A minibinder for a nucleic acid-binding protein, round by round

Our starting design is a 93-residue minibinder, a set of helices followed by a long acidic tail. Its third and fourth helices lie against a helical face of the target, a nucleic acid-binding protein, while the tail reaches across to another patch.

Target sequence: MRKVIVNSTPLIVLCGIGKLNILKEMYEKIIITSAVFREVTAKDDSACVQIKSAGAWVHVEQIKDHGEKKMYKAKLHDGEVEVMILAQERSADLVILDDNAAKKTAKYLGLTVTGTLGVLVKAKRQGIIEEVRPLLSEMRQNGFYVSKTVESMVLEQAGE

Starting binder: QSLTVAENLRRIIRIFDENGVSPEQQREFLENFYQNPGPDSLGSLFDMANGFGLTPRERRRVAFEVIYILEELTGGDFNDDDDDDSDFDIDDQ

Backbone model:
């Protein structure tokens, strides 16, 4: 079973289109940090309900080296720092991140990275969803920015 | 630069010294860091540091200290990739 650690934005986006269960079907279990859990459940909204009702397949874990984290003064999202520390502590097989600085940092640290769009393409390739295009439209309606160039690449990789 | 930025920079340089990074490599890193801090600075700095033979913990320290310094120098505007980020990552495993 792969160790898959997921950041806040992919969870919020997938919840917003009603597709959180894609992660369960693809990976069986995911790991989130305590900081990510607090962030996603901070508002009493649909994402909060979906994450709290997910049960055991969404595993909340804490980093062990809190002392290391406190040494950093970076204002990059506090949850992203925790995600990368946890990923290295647990020898994660995959980290799911959408922020470009966070992706570049994770790759520099030697982590394997994908984003929400990569999850959707892989989900279609595995037959978990039938089409990416309508989901991409819903994501845009919810405020997820996708450039025309990235949209074209996503649809091409999805065979749409 | 704030005094905190200078402190973080000294920590990075100490890590480089402890790992035998030459003064010339350190100077190049610093020049790349300051000449035009902006959207692509993070990738360039990480590409250079990737060759320095750092331990995993040292790589984390360098990464997060670099991010902090760039945030302070740019007000957080070093990560704004327009449509130029044409790649997205698919998990092929």
């Amino acid at each position: 079973m792969r160790k898959v650690i997921v950041n806040s934005t992919p969870l919020i986006v997938l919840c917003g289109i009603g597709k959180l269960n894609i992660l369960k079907e693809m990976y069986e279990k995911i790991i989130i940090t305590s900081a990510v859990f607090r962030e996603v459940t901070a508002k009493d909204d649909s994402a909060c309900v979906q994450i709290k009702s997910a049960g055991a397949w969404v595993h909340v874990e804490q980093i062990k080296d809190h002392g290391e984290k406190k040494m950093y003064k970076a204002k990059l999202h506090d949850g992203e720092v925790e995600v990368m520390i946890l990923a290295q502590e647990r020898s994660a097989d995959l980290v799911i991140l959408d922020d470009n600085a966070a992706k570049k940092t994770a790759k520099y640290l030697g982590l394997t990275v994908t984003g929400t769009l990569g999850v959707l393409v892989k989900a279609k390739r595995q037959g978990i969803i039938e089409e990416v295009r309508p989901l991409l439209s819903e994501m845009r309606q919810n405020g997820f920015y996708v450039s025309k160039t990235v949209e074209s690449m996503v649809l091409e990789q999805a065979g749409e | 630069q704030s005094l905190t930025v200078a402190e973080n920079l000294r920590r990075i340089i100490r890590i480089f010294d402890e790992n035998g990074v030459s003064p010339e490599q350190q100077r190049e890193f610093l020049e790349n860091f300051y000449q035009n801090p902006g959207p692509d600075s993070l990738g360039s700095l990480f590409d250079m540091a990737n060759g320095f033979g750092l331990t995993p913990r040292e790589r984390r320290r360098v990464a997060f200290e670099v991010i902090y310094i760039l945030e302070e120098l740019t007000g957080g505007d070093f990560n704004d990739d327009d449509d130029d980020d044409s790649d997205f990552d698919i998990d092929d495993q």

The binder's helix 3 leans on target Y108, helix 4 sets R60 and F64 against the surface around target V81 to Q88, and the tail brings F88 to target V121 and D91 to target K122. All structures and binding changes here are computed, with nothing measured at the bench. Each round makes substitutions in the best binder so far, which we call the baseline.

We begin with E7->R + R60->K + N79->H + D89->Q. Binder R60 forms a salt bridge with target E68 and lies against I85, Q88 and L109, while D89 pairs with target K107. With these substitutions, predicted affinity falls sharply. The pose shifts. The new lysine keeps the polar links but loses the packing, and the glutamine gives up the K107 salt bridge. Any of this may contribute, and we keep the starting design.

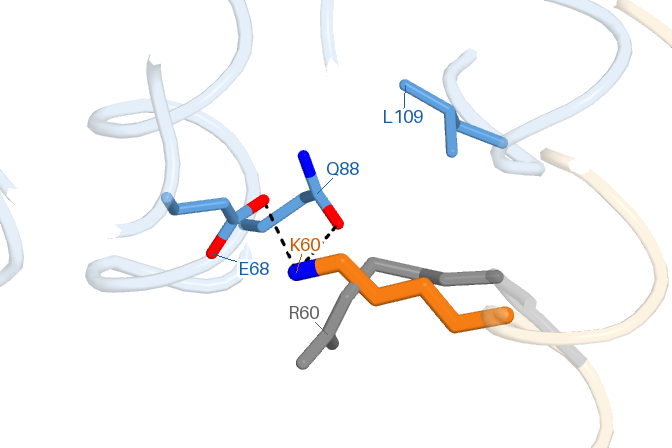
R60->K near target E68, Q88 and L109, with the old binder laid onto the new pose, the old side chain gray, the new one orange and target residues blue. Only one of the repeated predictions is pictured each time, with dashes for its possible hydrogen bonds; a bond that most other predictions lack is treated as absent in the text.

Round two is L54->D + R60->M + V62->A + I90->R. Besides R60, this changes L54 and V62, which graze target Y108, and I90, which rests on target V121 and Q157. The outcome is a large predicted loss of binding, with no reliable placement of the binder. Methionine cannot pair with target E68, and arginine brings charge to a partly greasy spot, so both are suspects.

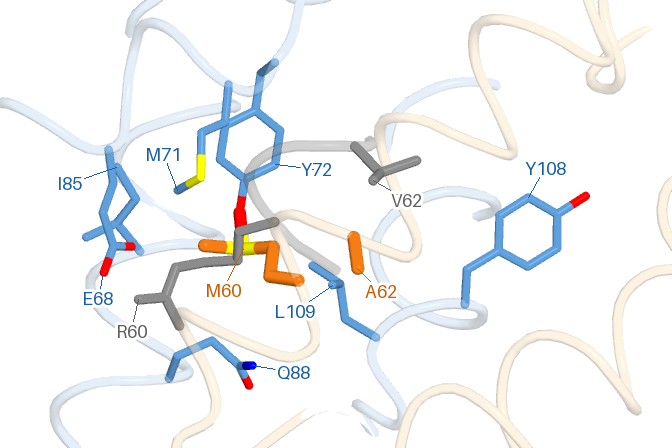
R60->M + V62->A, with target E68, I85, Q88 and Y108.

Next comes R11->E + F46->L + N79->T + D91->E. Binder F46 covers target K104, T105 and Y108, and D91 bridges target R2 and K122. Think of this set as neutral for predicted binding, leaving the baseline unchanged. In a shifted pose, the leucine touches only Y108 and the tail's glutamate only R2, while the threonine settles on target N100, A101 and K104. Gains and losses may cancel.

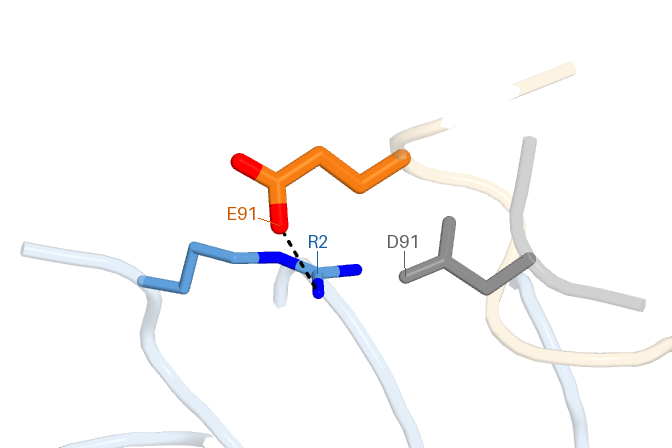
D91->E beside target R2, with the old binder laid onto the new pose.

Round four is E71->P + D91->A. Binder E71 lies against target K75 and L76, and D91 holds its salt bridges. Introducing the pair greatly lowers predicted affinity, and the complex becomes uncertain. Proline may disturb helix 4, and alanine removes the charge facing target R2 and K122, but we cannot separate the two.

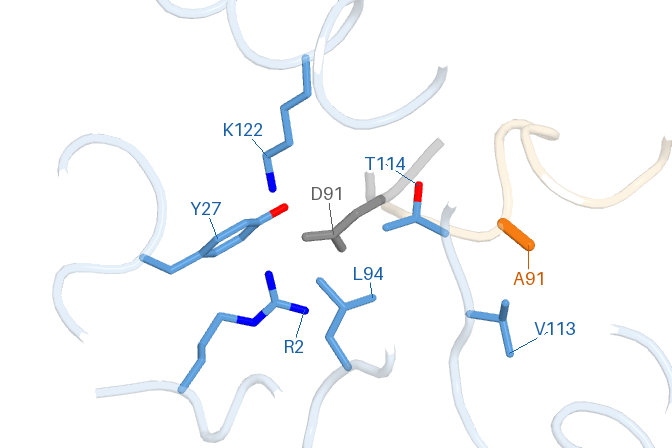
D91->A near target R2, L94 and K122, with the variant laid onto the earlier pose.

Now take R61->Y + A63->Q + F64->D + N79->E. Binder R61 touches target M71 and Y72, A63 meets target Y108, and F64 nestles among target Y72, V81 and M84. When these enter the baseline, modelled binding declines steeply. No dependable pose emerges. A likely cause is the aspartate, since burying a charge among hydrophobic side chains is costly.

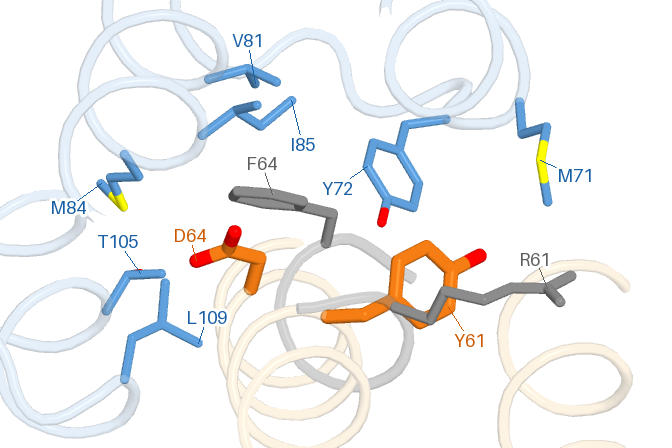
F64->D + R61->Y near target M71, Y72, V81 and M84, with the variant laid onto the earlier pose.

Here we examine F46->L + R61->F + Y68->F + D92->L. We have met binder F46 and R61; Y68 touches target K73 and A74, and D92 has no lasting partner. Predicted binding is enhanced, and all four substitutions enter the baseline. Binder F61 still lies on target M71 and Y72 and adds a backbone hydrogen bond to Y72, while L46 keeps only target Y108 and F68 only target A74. An aromatic ring plausibly suits that methionine and tyrosine surface, though no substitution is tested alone.

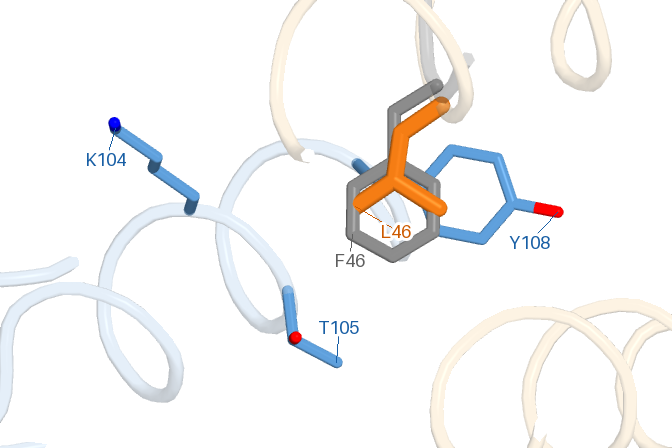
F46->L, with target K104, T105 and Y108.

Round seven is F64->K + D81->T. Binder F64 occupies its hydrophobic patch, and D81 hydrogen-bonds to target N100. With this pair, expected affinity falls a long way, and the binder finds no clear position. Charge at position 64 is again the likely problem.

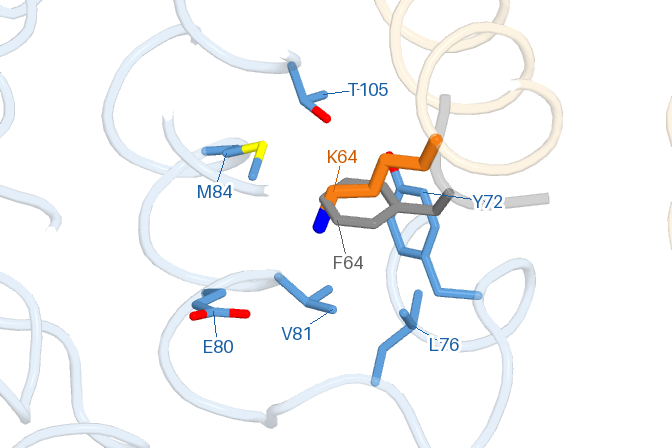
F64->K, with target Y72, L76, V81 and M84.

Then we have A49->K + R59->L + F61->Y + D81->N. Binder A49 and R59 both touch target Y108, the arginine also bonding to its backbone, while F61 and D81 sit as just described. The computed outcome is a severe loss of binding, without a trustworthy structure. Lysine may crowd Y108, and a leucine side chain cannot supply that hydrogen bond.

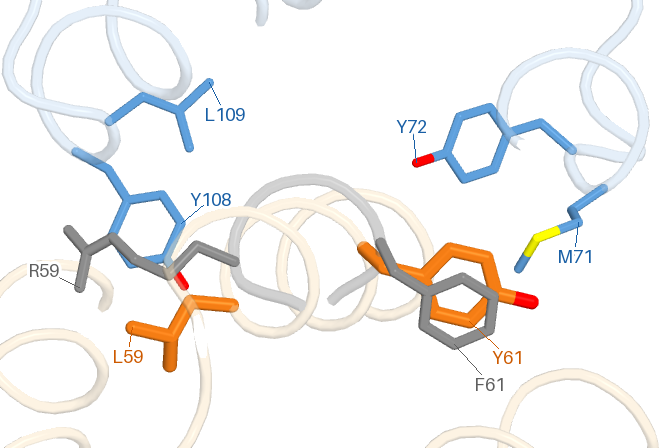
F61->Y + R59->L near target M71, Y72 and Y108, with the variant laid onto the earlier pose.

Round nine is E71->Q + D91->E. In this baseline E71 touches target L76, and D91 still pairs with target R2 and K122. Think of this as a downgrade to predicted binding. The longer glutamate reaches target Y27 but loses both salt bridges, and binder D89 lets go of target K107 and T114 as D87 makes new links. The rearranged tail may explain the loss.

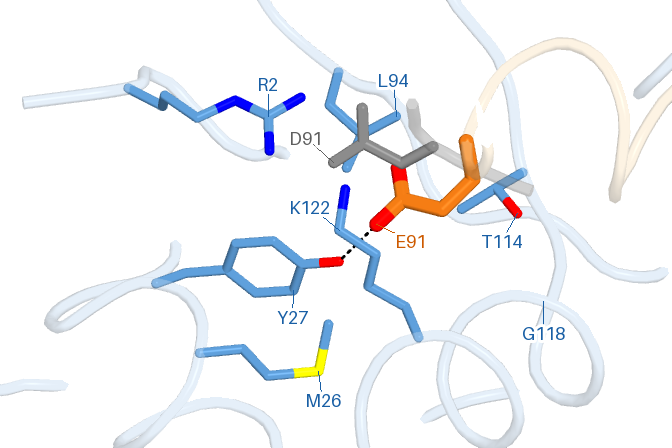
D91->E, with target R2, Y27, T114 and K122.

Consider R60->H + S86->F. Binder R60 stretches over target M84, I85 and L109 while bonding to E68 and Q88, and S86 just brushes target M153. Introducing these lowers modelled affinity drastically, leaving the pose unresolved. Histidine is shorter and mostly uncharged, so it probably cannot do the arginine's job, although the bulkier tail could matter too.

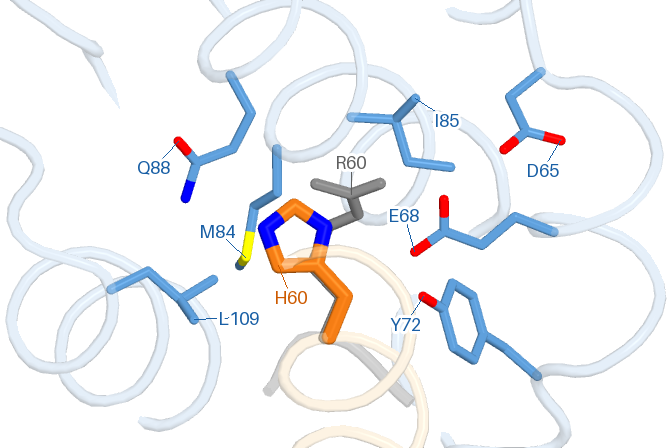
R60->H, with target E68, M84, I85, Q88 and L109.

Round eleven is L46->F + S86->D, at residues that touch target Y108 and skim target M153, respectively. When these are introduced, predicted binding holds steady, and the baseline stays. The phenylalanine regains target K104 and T105, and the aspartate meets target V150. The ring's extra reach seems to buy little, suggesting that either residue serves at 46.

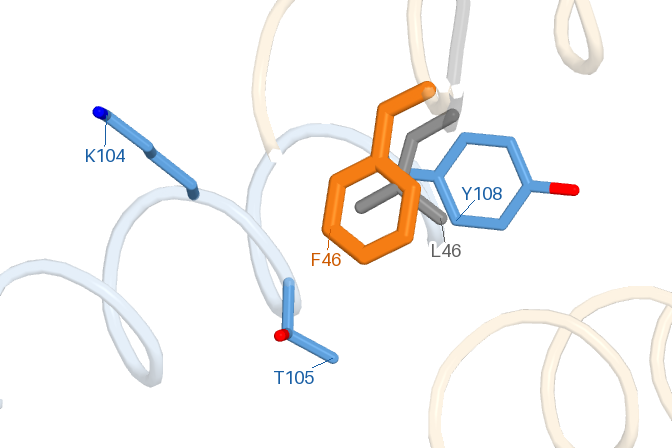
L46->F, with target K104, T105 and Y108.

Here we look at N8->D + F68->Y + D89->L + D91->E. Binder N8 has no regular contact, F68 touches target A74, and the two aspartates hold their salt bridges. Computed binding is essentially unaffected, and nothing is carried forward. Binder D8 pairs with target K73, L89 trades target K107 and T114 for Q157, and E91 this time keeps both bridges. So the charge at 89 looks dispensable, and what glutamate does at 91 seems to depend on its company.

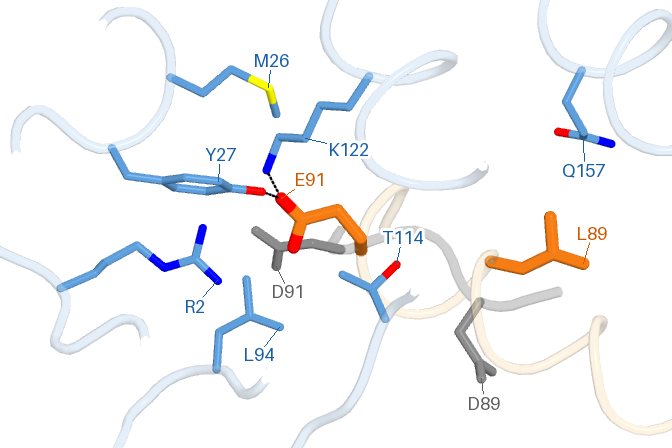
D91->E + D89->L, with target R2, Y27, K122 and Q157.

Round thirteen is D87->Y + D91->W. Binder D87 has a backbone hydrogen bond with target K103, and D91 sits by target R2, L94 and K122. With these substitutions, predicted affinity plunges. There is no credible pose to inspect, but a bulky, uncharged tryptophan seems a poor match for a site that pairs with a small acid.

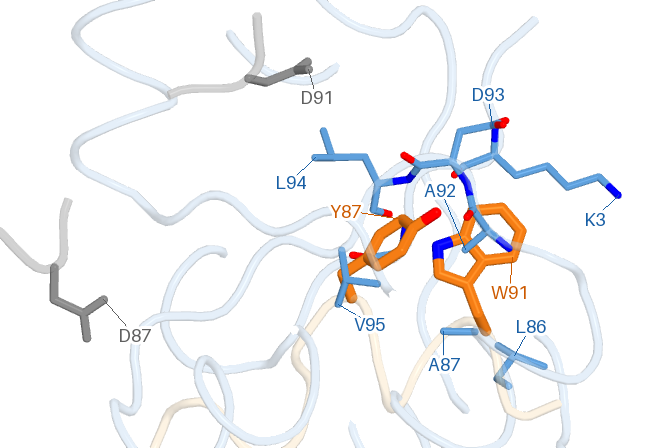
D91->W + D87->Y, with target K3, I5, L94 and V95 and the variant laid onto the earlier pose.

Now comes R60->K + I67->L. Binder R60 spans its site from target E68 to L109, and I67 touches target A101. The outcome is a loss of predicted binding. The leucine moves to target A74 and H77, and the lysine again keeps E68 and Q88 while leaving the hydrophobic residues. This echoes round one, suggesting that arginine's broad shape matters along with its charge.

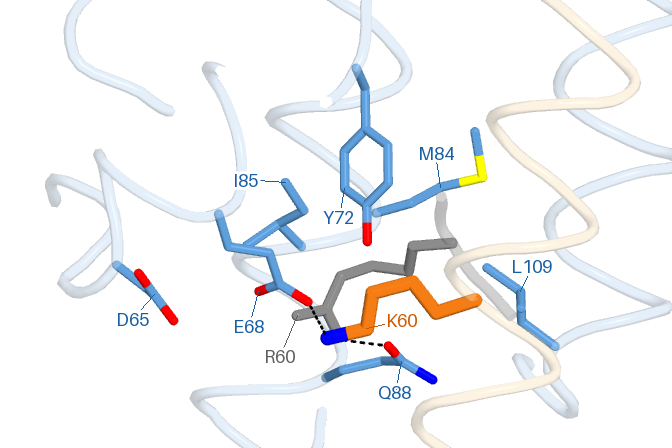
R60->K, with target E68, M84, I85, Q88 and L109.

Round fifteen is T4->V + I67->S + D82->M + F88->V. Binder I67 touches target A101, and F88 spreads across target L117, G118, V121, V154 and Q157. Think of this set as a step down in expected binding. The valine at 88 reaches only target M153 and V154, and the serine hardly meets the target. The smaller side chains probably give up more than the methionine gains on target Y145.

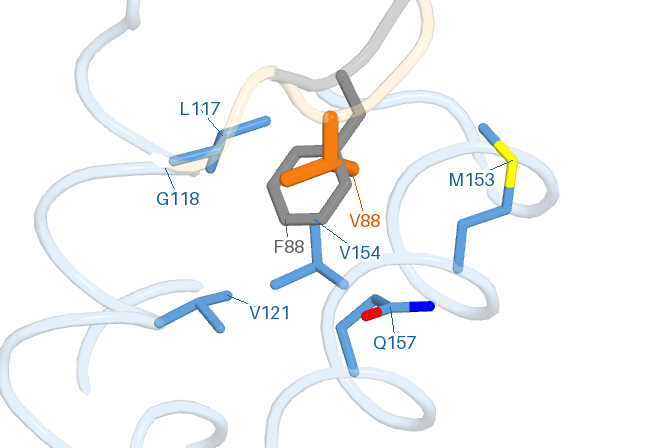
F88->V, with target L117, V121, M153 and V154.

Round sixteen is N8->D + R59->K. Binder N8 has no stable partner, and R59 lies on target Y108 and bonds to its backbone. Introducing the pair raises predicted affinity, and both join the baseline. Binder D8 forms a salt bridge with target K75, while K59 keeps the arginine's contacts and adds a backbone hydrogen bond to Y108. Either could help, though D8 brings no net gain in round twelve, with different companions and a different partner.

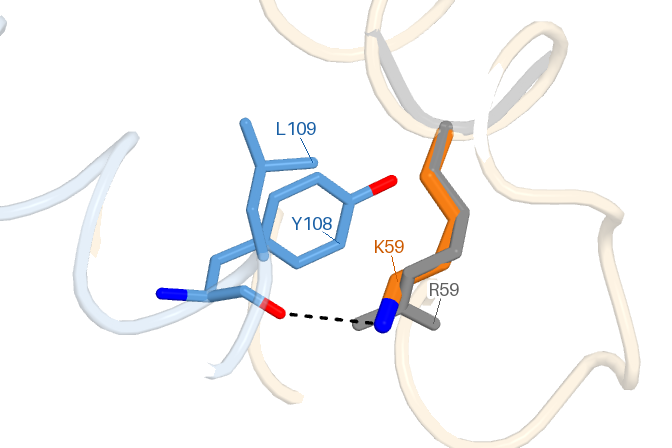
R59->K, with target Y108 and L109.

We turn to K59->M + F64->I + D84->F + Q93->K. Binder K59 holds target Y108, F64 contacts target Y72, L76, V81 and M84, D84 grazes target V150, and Q93 has a backbone bond with target K122. When these go in, modelled binding declines heavily, and the binder cannot be placed with confidence. Isoleucine may fill the ring's space poorly, and methionine lacks the lysine's hydrogen-bonding group, but the tail changes could also contribute.

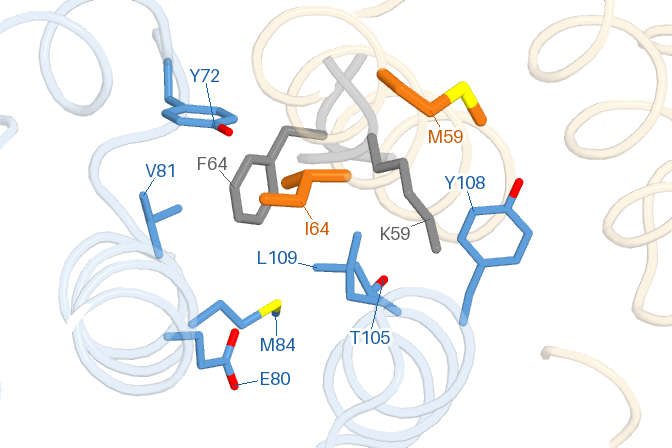
F64->I + K59->M, with target Y72, V81, M84 and Y108.

The best design overall is the baseline from round sixteen, carrying N8->D + F46->L + R59->K + R61->F + Y68->F + D92->L. Its interface is modelled with confidence, and it is predicted to bind better than the starting design.

Final binder: QSLTVAEDLRRIIRIFDENGVSPEQQREFLENFYQNPGPDSLGSLLDMANGFGLTPREKRFVAFEVIFILEELTGGDFNDDDDDDSDFDIDLQ

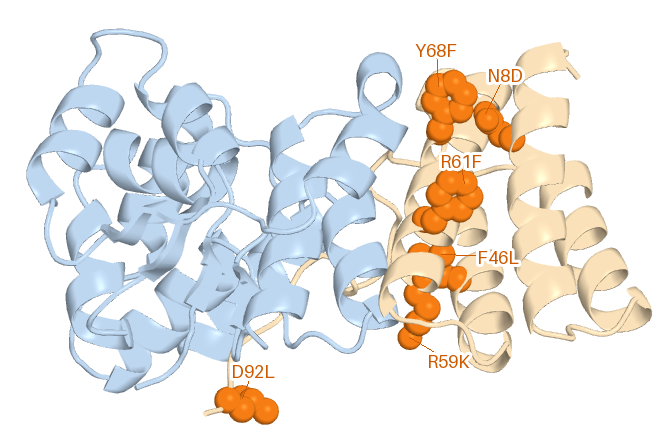
The whole final complex, with the target pale blue, the binder pale orange and side chains that differ from the start as orange spheres.

So what does this target want? Remembering that substitutions always come in groups here, the predictions favor a helix with arginine at 60, pairing with target E68 while covering the hydrophobic surface beside it, and phenylalanine at 64, against target Y72, V81 and M84. They favor designs with phenylalanine at 61 over target M71 and Y72, and lysine or arginine at 59 to bond with the backbone of target Y108. Leucine or phenylalanine serves at 46, and an aspartate at 8 can reach a target lysine.

In the tail, they favor a large hydrophobic ring at 88 and an acid at 91, most dependably aspartate, facing target R2 and K122. They disfavor designs that replace binder R60, put a charge or isoleucine at 64, place proline in helix 4, shrink 88, or take the negative charge away from 91.